Side-chain replacements in a minibinder against an IS200/IS605 transposase

The surface covered by the binder combined an exposed beta strand, a nearby helix and a polar loop with hydrophobic side chains beside it. It belonged to an IS200/IS605 family transposase from Cyanophyceae, and the binder was a miniprotein of 63 residues. All structures were computer models, and every effect on binding was predicted from them rather than measured.

Target sequence: MRFPCSIHLHFVFVTKYRKKIINAPILDRMHEIFANICIKTNCILVEFSGEQDHVDLLVDYHPDNNISDFTSSLKSASSRIIRKEFKEHIDKFYWKPVFWSSSYYVASSGGAPIEKLKQYIKEQDAPTK

Starting binder sequence: SLPMFLNVPANGGTQLVISIIEGRYLIVKDEDGKTLETIDMEDVHELTLRQVMEIAREVLEKQ

The predicted pose of the binder on its target:
């Protein structure tokens, strides 16, 4: 039986309430955290970028990994580590131990364009006005 | 919920939205939001991506 090839997945995580929390030191640290998790799970973080309220990951993903556990590991580890290491900064935005929105998106190659995913996230997690 | 926008390589790469609800249901919808299948799975959180894509392909083949 032949093993299937890896697949490229785009992950988008958005900060809780879309707070503009993420700065350059936080992005650099997140890059390390996400890349390390990918290595441990036989994946490759191919590309990483972000804005003040979200991050985008392109992962060369091994499809035999548990997708729920992988995603949870990315979000949970980054939240815990960033909230601990940047506590003074993070406390300006949140009075509870939170960081990421509960909603996130994953798209495969040929799936929804990254811009459509970003728009969908903005519409789902934005405060009501 | 955990929406996934998967390109299932049947019929020219049909796009599906797949969700996990309450840690138990796998819901397969088309790109227009129509529910194609709701699957009650005891261990839905243990699925690999390969297993999710295989389920999606099977759902499409029933249509």
């Amino acid at each position: 039986m032949r093993f299937p090839c890896s697949i490229h997945l785009h992950f988008v995580f958005v900060t809780k309430y879309r707070k503009k929390i993420i700065n350059a030191p936080i992005l650099d640290r997140m890059h390390e955290i996400f890349a390390n998790i990918c290595i441990k799970t036989n994946c490759i973080l191919v590309e990483f970028s972000g804005e003040q309220d979200h991050v985008d990951l392109l992962v060369d993903y091994h499809p035999d990994n548990n997708i729920s556990d992988f995603t949870s590991s990315l979000k949970s580890a980054s939240s815990r580590i960033i909230r601990k290491e940047f506590k003074e900064h993070i406390d300006k935005f949140y009075w509870k131990p939170v960081f990421w929105s509960s909603s996130y998106y994953v798209a495969s190659s040929g799936g929804a364009p990254i811009e459509k995913l970003k728009q969908y996230i903005k519409e789902q997690d934005a405060p009501t006005k | 919920s955990l929406p996934m926008f998967l390109n299932v390589p049947a019929n020219g790469g049909t796009q599906l939205v797949i969700s996990i609800i309450e840690g138990r249901y796998l819901i397969v919808k088309d790109e227009d939001g129509k529910t194609l299948e709701t699957i009650d799975m005891e261990d839905v959180h243990e699925l690999t991506l390969r297993q999710v894509m295989e389920i999606a392909r099977e759902v499409l083949e029933k249509q």

Each trial made one or more replacements in the parent sequence, meaning the best binder up to that point. Replacements were carried forward only when predicted binding improved.

Trial 1 changed leucine 2 to asparagine, glutamate 46 to leucine and leucine 47 to glutamine. Leu2 had rested on target Tyr104, Glu46 had grazed target Asn66, and Leu47 had shared a backbone hydrogen bond with target Ile67. For this variant, predicted binding deteriorated. It could not be placed reliably on the target. Making two leucines polar may have cost hydrophobic packing, though the three effects were inseparable.

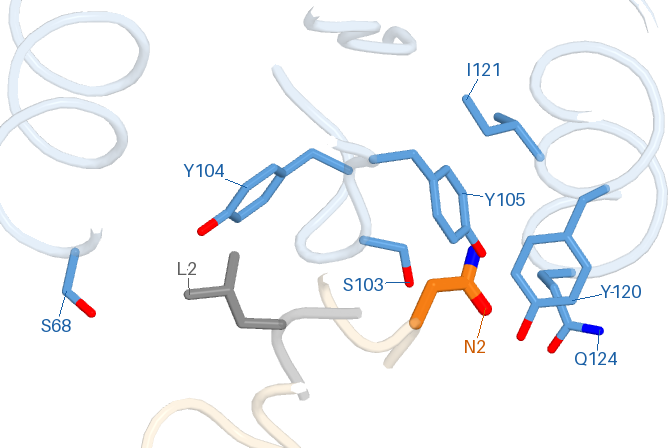
Leucine 2 to asparagine, overlaid on the parent's pose near target Tyr104 and Tyr105, with the old side chain gray, the new one orange and target residues blue. Dashes in these pictures mark polar contacts in a single prediction; the text goes by what most predictions agree on, which may be fewer bonds.

Trial 2 changed arginine 50 to leucine. Arg50, in the binder's helix, had formed a salt bridge with target Asp64 and met target Pro63 through packing and a backbone hydrogen bond. After the replacement, the binder was predicted to hold the target more loosely than the parent sequence did. No dependable bound arrangement emerged, but leucine's inability to pair with a negative charge offered a likely reason.

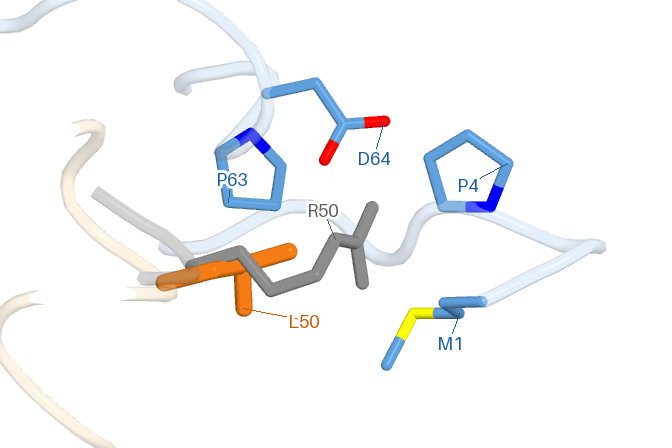
Arginine 50 to leucine, beside target Pro63 and Asp64.

Trial 3 changed leucine 6, a first-strand residue that had only brushed target Ser108, to histidine. The computed result was a loss of binding relative to the parent sequence. The variant's position on the target was uncertain. With so little direct contact, leucine may have mattered for supporting the binder's own fold.

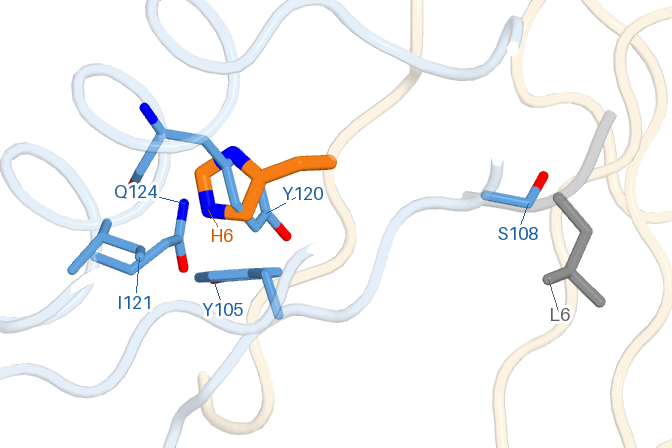
Leucine 6 to histidine, overlaid on the parent's pose, with target Ser108 and Tyr120.

Trial 4 changed serine 19 to valine, at a second-strand position with no lasting target contact. The variant showed much better predicted binding and became the parent sequence. Val19 made no lasting contact either. Elsewhere, binder Pro3 gained a backbone hydrogen bond with target Val106, while binder Asn7 and Gln15 gave up contacts around target Gly110 and Gly111. Valine favors beta strands, so it may have steadied the sheet that met the target.

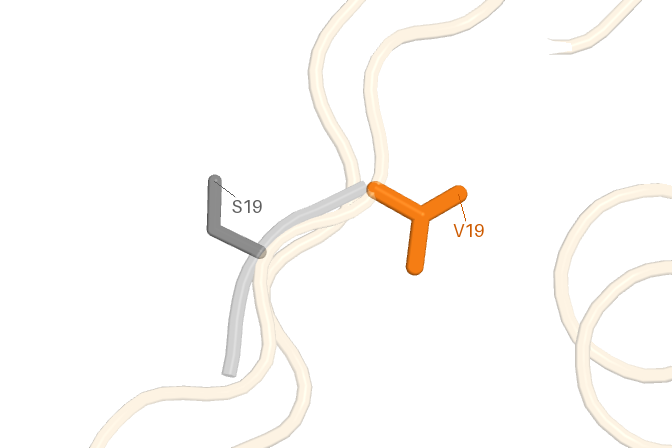
Serine 19 to valine, with the earlier binder overlaid on the new pose and no target residue close enough to draw.

Trial 5 changed leucine 6 to phenylalanine, leucine 16 to aspartate and leucine 49 to valine. Leu6 had skimmed target Ser108, and Leu16 had lain against target Gly111. Leu49 had nestled among target Leu9, Tyr61 and Pro63, with a backbone bond to the proline. Predicted binding deteriorated sharply, and no trustworthy complex emerged. A shorter side chain in that hydrophobic patch, a new charge or added bulk could each have contributed.

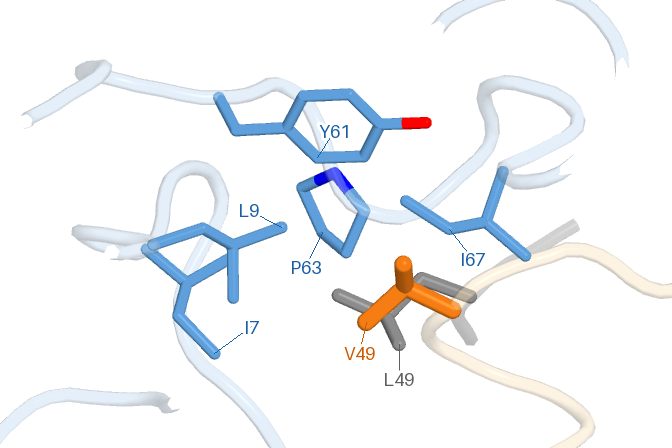
Leucine 49 to valine, among target Ile7, Leu9, Tyr61 and Pro63.

Trial 6 changed serine 1 to aspartate, proline 3 to valine and glutamate 46 to glycine. Ser1 had lightly touched target Ser102 and Tyr104, as Glu46 had target Asn66. Pro3 had packed against target Tyr104, Tyr105 and Tyr120 and bonded to the Val106 backbone. Afterward, the binder was expected to hold on more tightly than the parent sequence, and all three replacements were kept.

Asp1 and Val3 both formed backbone hydrogen bonds with target Tyr104, and binder Phe5 gained packing against target Pro113 and Lys116. Gly46 remained peripheral. Valine has the backbone NH that proline lacks, which plausibly extended the strand pairing, although no variant isolated that replacement.

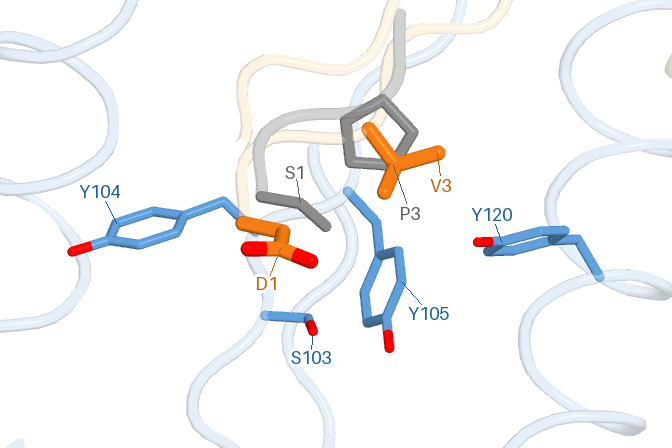
Proline 3 to valine and serine 1 to aspartate, with target Tyr104, Tyr105 and Tyr120.

Trial 7 changed threonine 48, which had leaned on target Asp64 and Asn65 just before the binder's helix, to asparagine. The result was a large predicted loss of binding relative to the parent sequence. Asn48 kept only the Asp64 contact. Binder Leu47 and Leu49 lost backbone bonds to target Ile67 and Asn65, respectively, and binder Met53 left target Ile7. Threonine probably held this loop in shape for pairing.

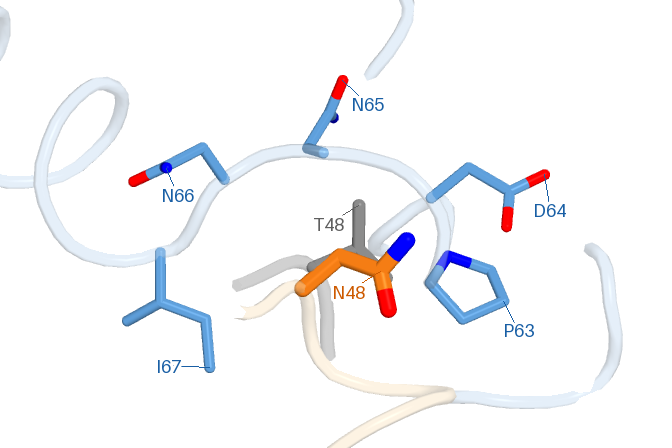
Threonine 48 to asparagine, beside target Asp64, Asn65 and Asn66.

Trial 8 changed aspartate 1 to asparagine, leucine 47 to glycine and methionine 53 to phenylalanine. Asp1 and Leu47 had made backbone bonds with target Tyr104 and Ile67, respectively, and Met53 had touched target Ile7. The variant showed much poorer predicted binding. Asn1 and Phe53 preserved their contacts, whereas Gly47 lost its bond. A loop loosened by glycine was one plausible cause, though the other replacements could have contributed.

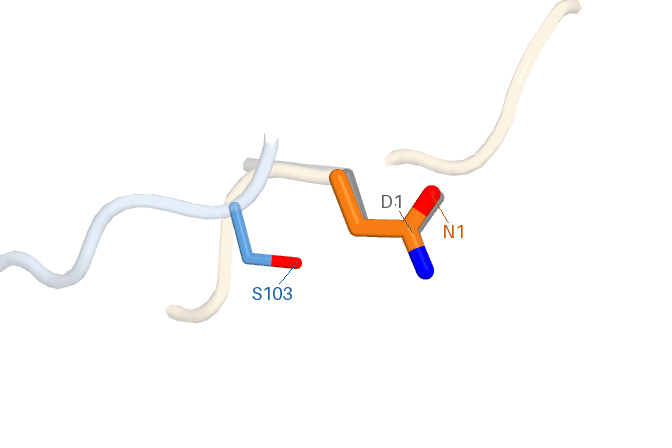
Aspartate 1 to asparagine, near target Ser103.

Trial 9 changed arginine 50, the salt-bridge partner of target Asp64, to alanine. For this variant, modelled binding deteriorated. Ala50 retained both the packing and the backbone bond with target Pro63. Only the salt bridge disappeared, suggesting that the charge pair itself was useful.

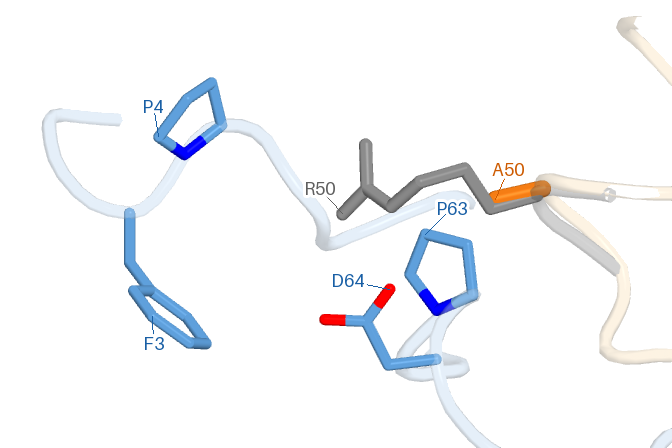
Arginine 50 to alanine, with target Pro63 and Asp64.

Trial 10 changed glutamate 58, a helix residue without persistent target contact, to arginine. The binder was then predicted to grip the target more tightly than the parent sequence did, and Arg58 was carried forward. It also made no persistent contact, so the contacts did not explain the gain. Reversing the charge might have altered longer-range electrostatics or helix stability.

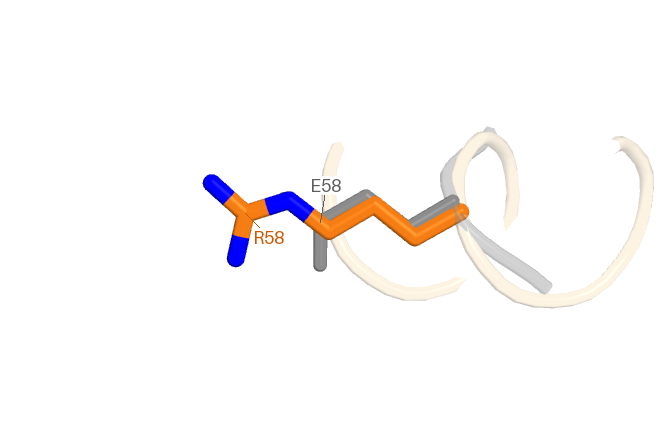
Glutamate 58 to arginine, with no target residue near enough to draw.

Trial 11 changed leucine 47, whose backbone had bonded to target Ile67, to isoleucine. The computed outcome was a large loss of binding against the parent sequence. Ile47 merely grazed target Asn66 and Ile67, and binder Leu49 lost its backbone bond to target Asn65. Isoleucine matches leucine in size but branches nearer the backbone, which may have distorted the loop.

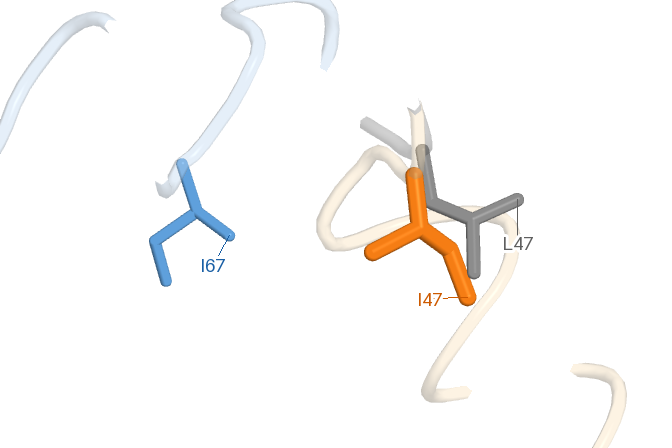
Leucine 47 to isoleucine, next to target Ile67.

Trial 12 changed valine 3 to leucine. Val3 had paired with the backbone of target Tyr104 and Val106 and packed against target Tyr105 and Tyr120. The variant showed poorer predicted binding. Leu3 kept all these contacts, and binder Leu16 added one with target Ala112, leaving the decline unexplained by contacts. Valine's stronger preference for strands may have mattered.

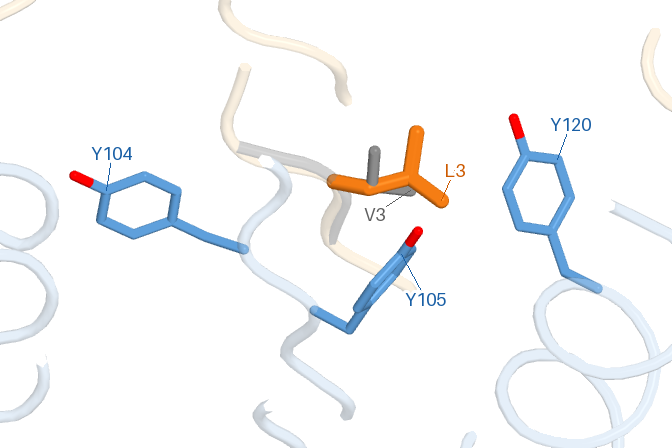
Valine 3 to leucine, with target Tyr104, Tyr105 and Tyr120.

Trial 13 changed methionine 4, which had lain against target Val106, to arginine. Predicted binding to the target deteriorated greatly. No reliable placement was found, so the new contacts were unknown. Bringing a charged group against a hydrophobic surface probably carried a heavy cost in lost hydration.

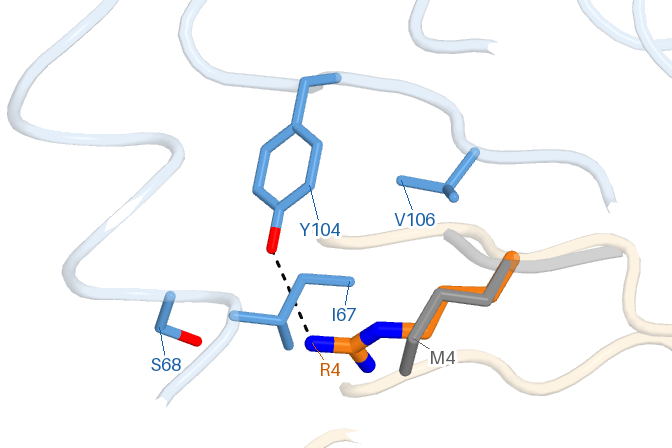
Methionine 4 to arginine, near target Ile67 and Val106.

Trial 14 changed phenylalanine 5 to isoleucine. Phe5 had packed among target Ala107, Pro113, Lys116, Leu117 and Tyr120, with backbone bonds to target Val106 and Ser108. Afterward, the binder was expected to hold on more loosely than the parent sequence. Ile5 kept the bonds but no longer reached Ala107 or Tyr120, and binder Met4 and Asn7 also lost packing. The smaller side chain apparently underfilled the space between the target's strand and helix.

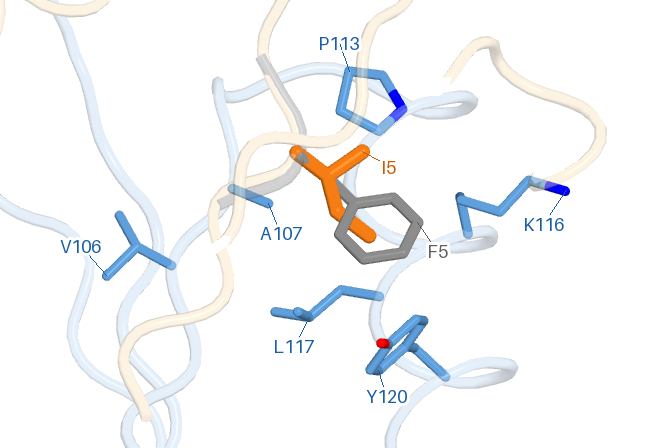
Phenylalanine 5 to isoleucine, among target Ala107, Pro113, Leu117 and Tyr120.

Trial 15 changed phenylalanine 5 to tyrosine, isoleucine 21 to methionine and leucine 47 to alanine. Phe5 had filled the pocket just described, Ile21 had brushed target Ser68, and Leu47 had bonded to target Ile67. The result was a large predicted loss of binding relative to the parent sequence. Tyr5 lost contact with target Ala107, Met21 lightly touched target Ile67 and Ser68, and Ala47 kept its backbone bond. The added hydroxyl may have suited the mostly nonpolar pocket poorly, but its effect was not isolated.

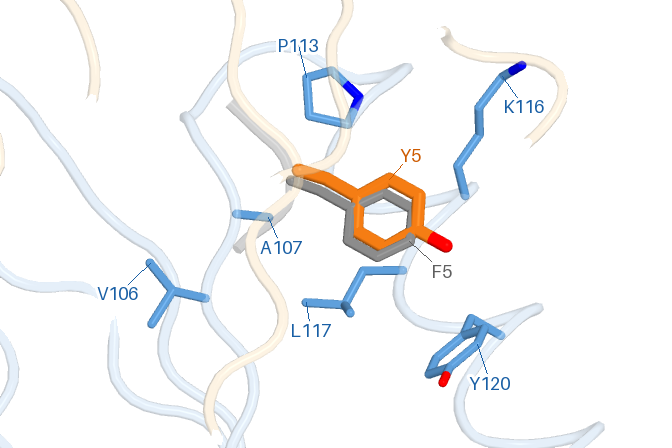
Phenylalanine 5 to tyrosine, among target Ala107, Lys116, Leu117 and Tyr120.

Trial 16 changed leucine 47, the backbone partner of target Ile67, to alanine on its own. The variant showed poorer modelled binding. The backbone bond survived, so the contacts gave no explanation, though leucine's side chain may have braced the binder's loop. The decline was smaller than in trial 15, suggesting that Tyr5, Met21 or both had added a cost there.

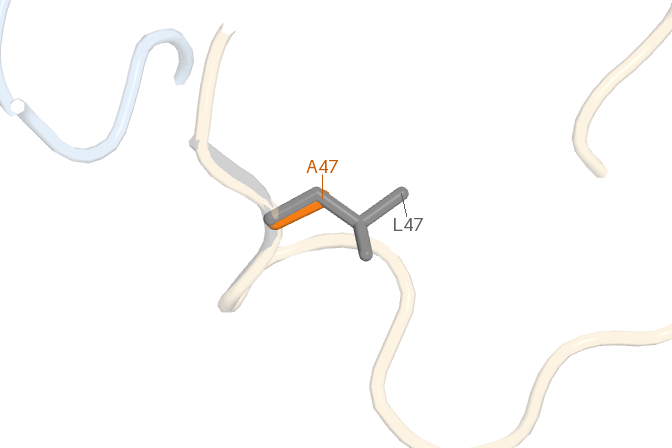
Leucine 47 to alanine, with no target residue within drawing range.

Trial 17 changed arginine 50, which had contacted target Pro63 and paired with target Asp64, to tyrosine. For this variant, computed binding deteriorated severely. Tyr50 maintained the Pro63 contacts without the salt bridge, so a neutral aromatic ring seemed a poor substitute for the positive charge.

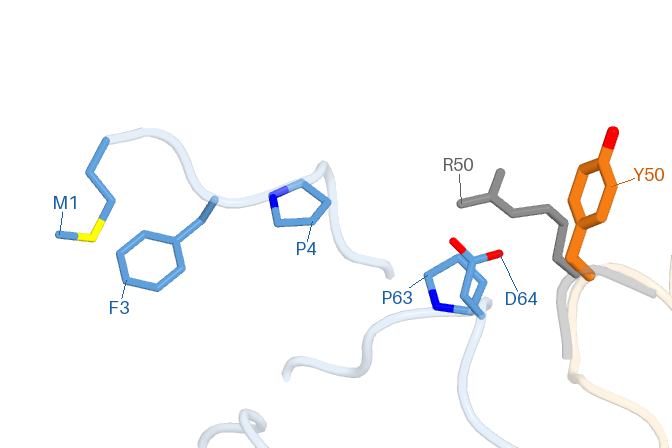
Arginine 50 to tyrosine, with target Phe3, Pro63 and Asp64.

Trial 18 changed arginine 50 to methionine, again at the contact with target Pro63 and Asp64. The binder was predicted to hold the target far more loosely than the parent sequence did. Met50 kept the Pro63 contacts and lost the salt bridge, implying that length and flexibility were not enough. The contacts did not reveal why it fared worse than alanine had in an earlier parent.

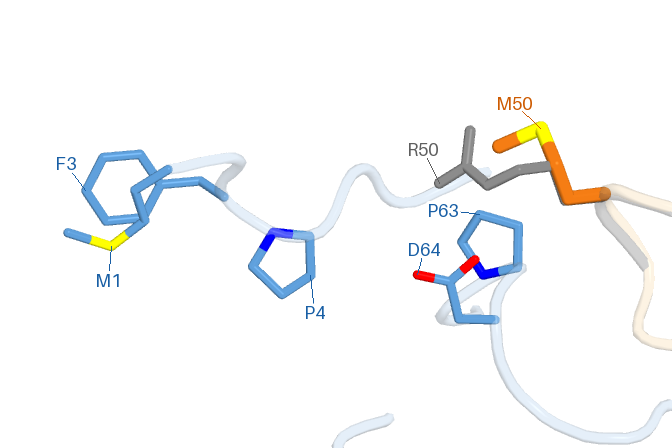
Arginine 50 to methionine, with target Pro4, Pro63 and Asp64.

Trial 19 changed leucine 2 to phenylalanine, valine 3 to glycine and glycine 46 to alanine. Leu2 had touched target Ile67 and Tyr104, Val3 had packed against target Tyr105 and Tyr120, and Gly46 had skimmed target Asn66. The predicted result was a large loss of binding relative to the parent sequence. Phe2 additionally reached target Val106, which binder Met4 no longer touched. Gly3 kept its backbone bonds but lost its packing, and Ala46 stayed peripheral. A more flexible strand or crowding by the new ring might have been responsible.

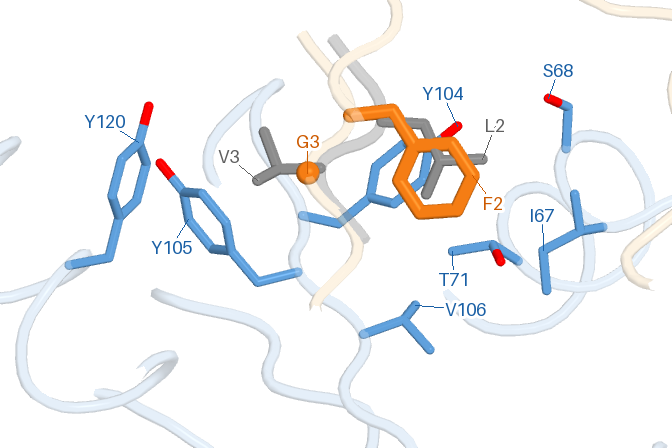
Leucine 2 to phenylalanine and valine 3 to glycine, with target Ile67, Tyr104, Tyr105 and Tyr120.

The best design was the one from trial 10, with far better predicted binding than the start. It carried serine 1 to aspartate, proline 3 to valine, serine 19 to valine, glutamate 46 to glycine and glutamate 58 to arginine.

Final binder sequence: DLVMFLNVPANGGTQLVIVIIEGRYLIVKDEDGKTLETIDMEDVHGLTLRQVMEIARRVLEKQ

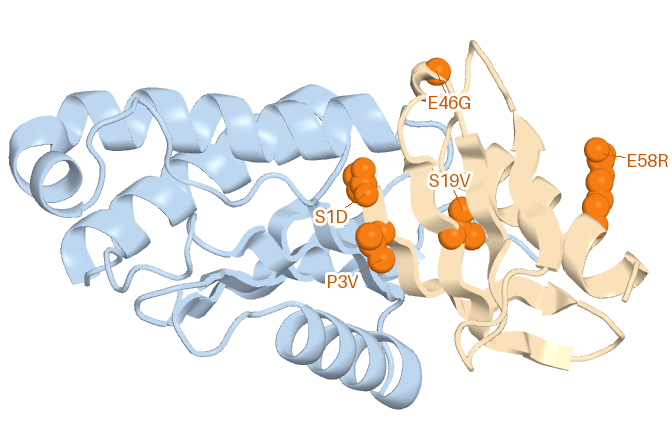
The whole final complex, with the target pale blue, the binder pale orange and side chains that differ from the start as orange spheres.

The predictions favored a binder that engaged this target in two places. In one, its first strand paired with the target backbone from Tyr104 to Ser108 and presented hydrophobic side chains: leucine at position 2, valine at 3 against the target's tyrosines, methionine at 4, and phenylalanine at 5 between the target's strand and helix. In the other, binder Leu47 and Thr48 followed the target's loop, Leu49 and Met53 covered the adjacent hydrophobic patch, and Arg50 supplied a positive charge for target Asp64. Away from the interface, the binder benefited from valine at 19 and arginine at 58.

The predictions argued against arginine at binder position 4, a smaller side chain at 5, histidine at 6, asparagine at 48 and neutral residues at 50. Even leucine at 3 and isoleucine at 47 were disfavored, suggesting that a side chain had to suit the local backbone shape as well as the chemistry of the target.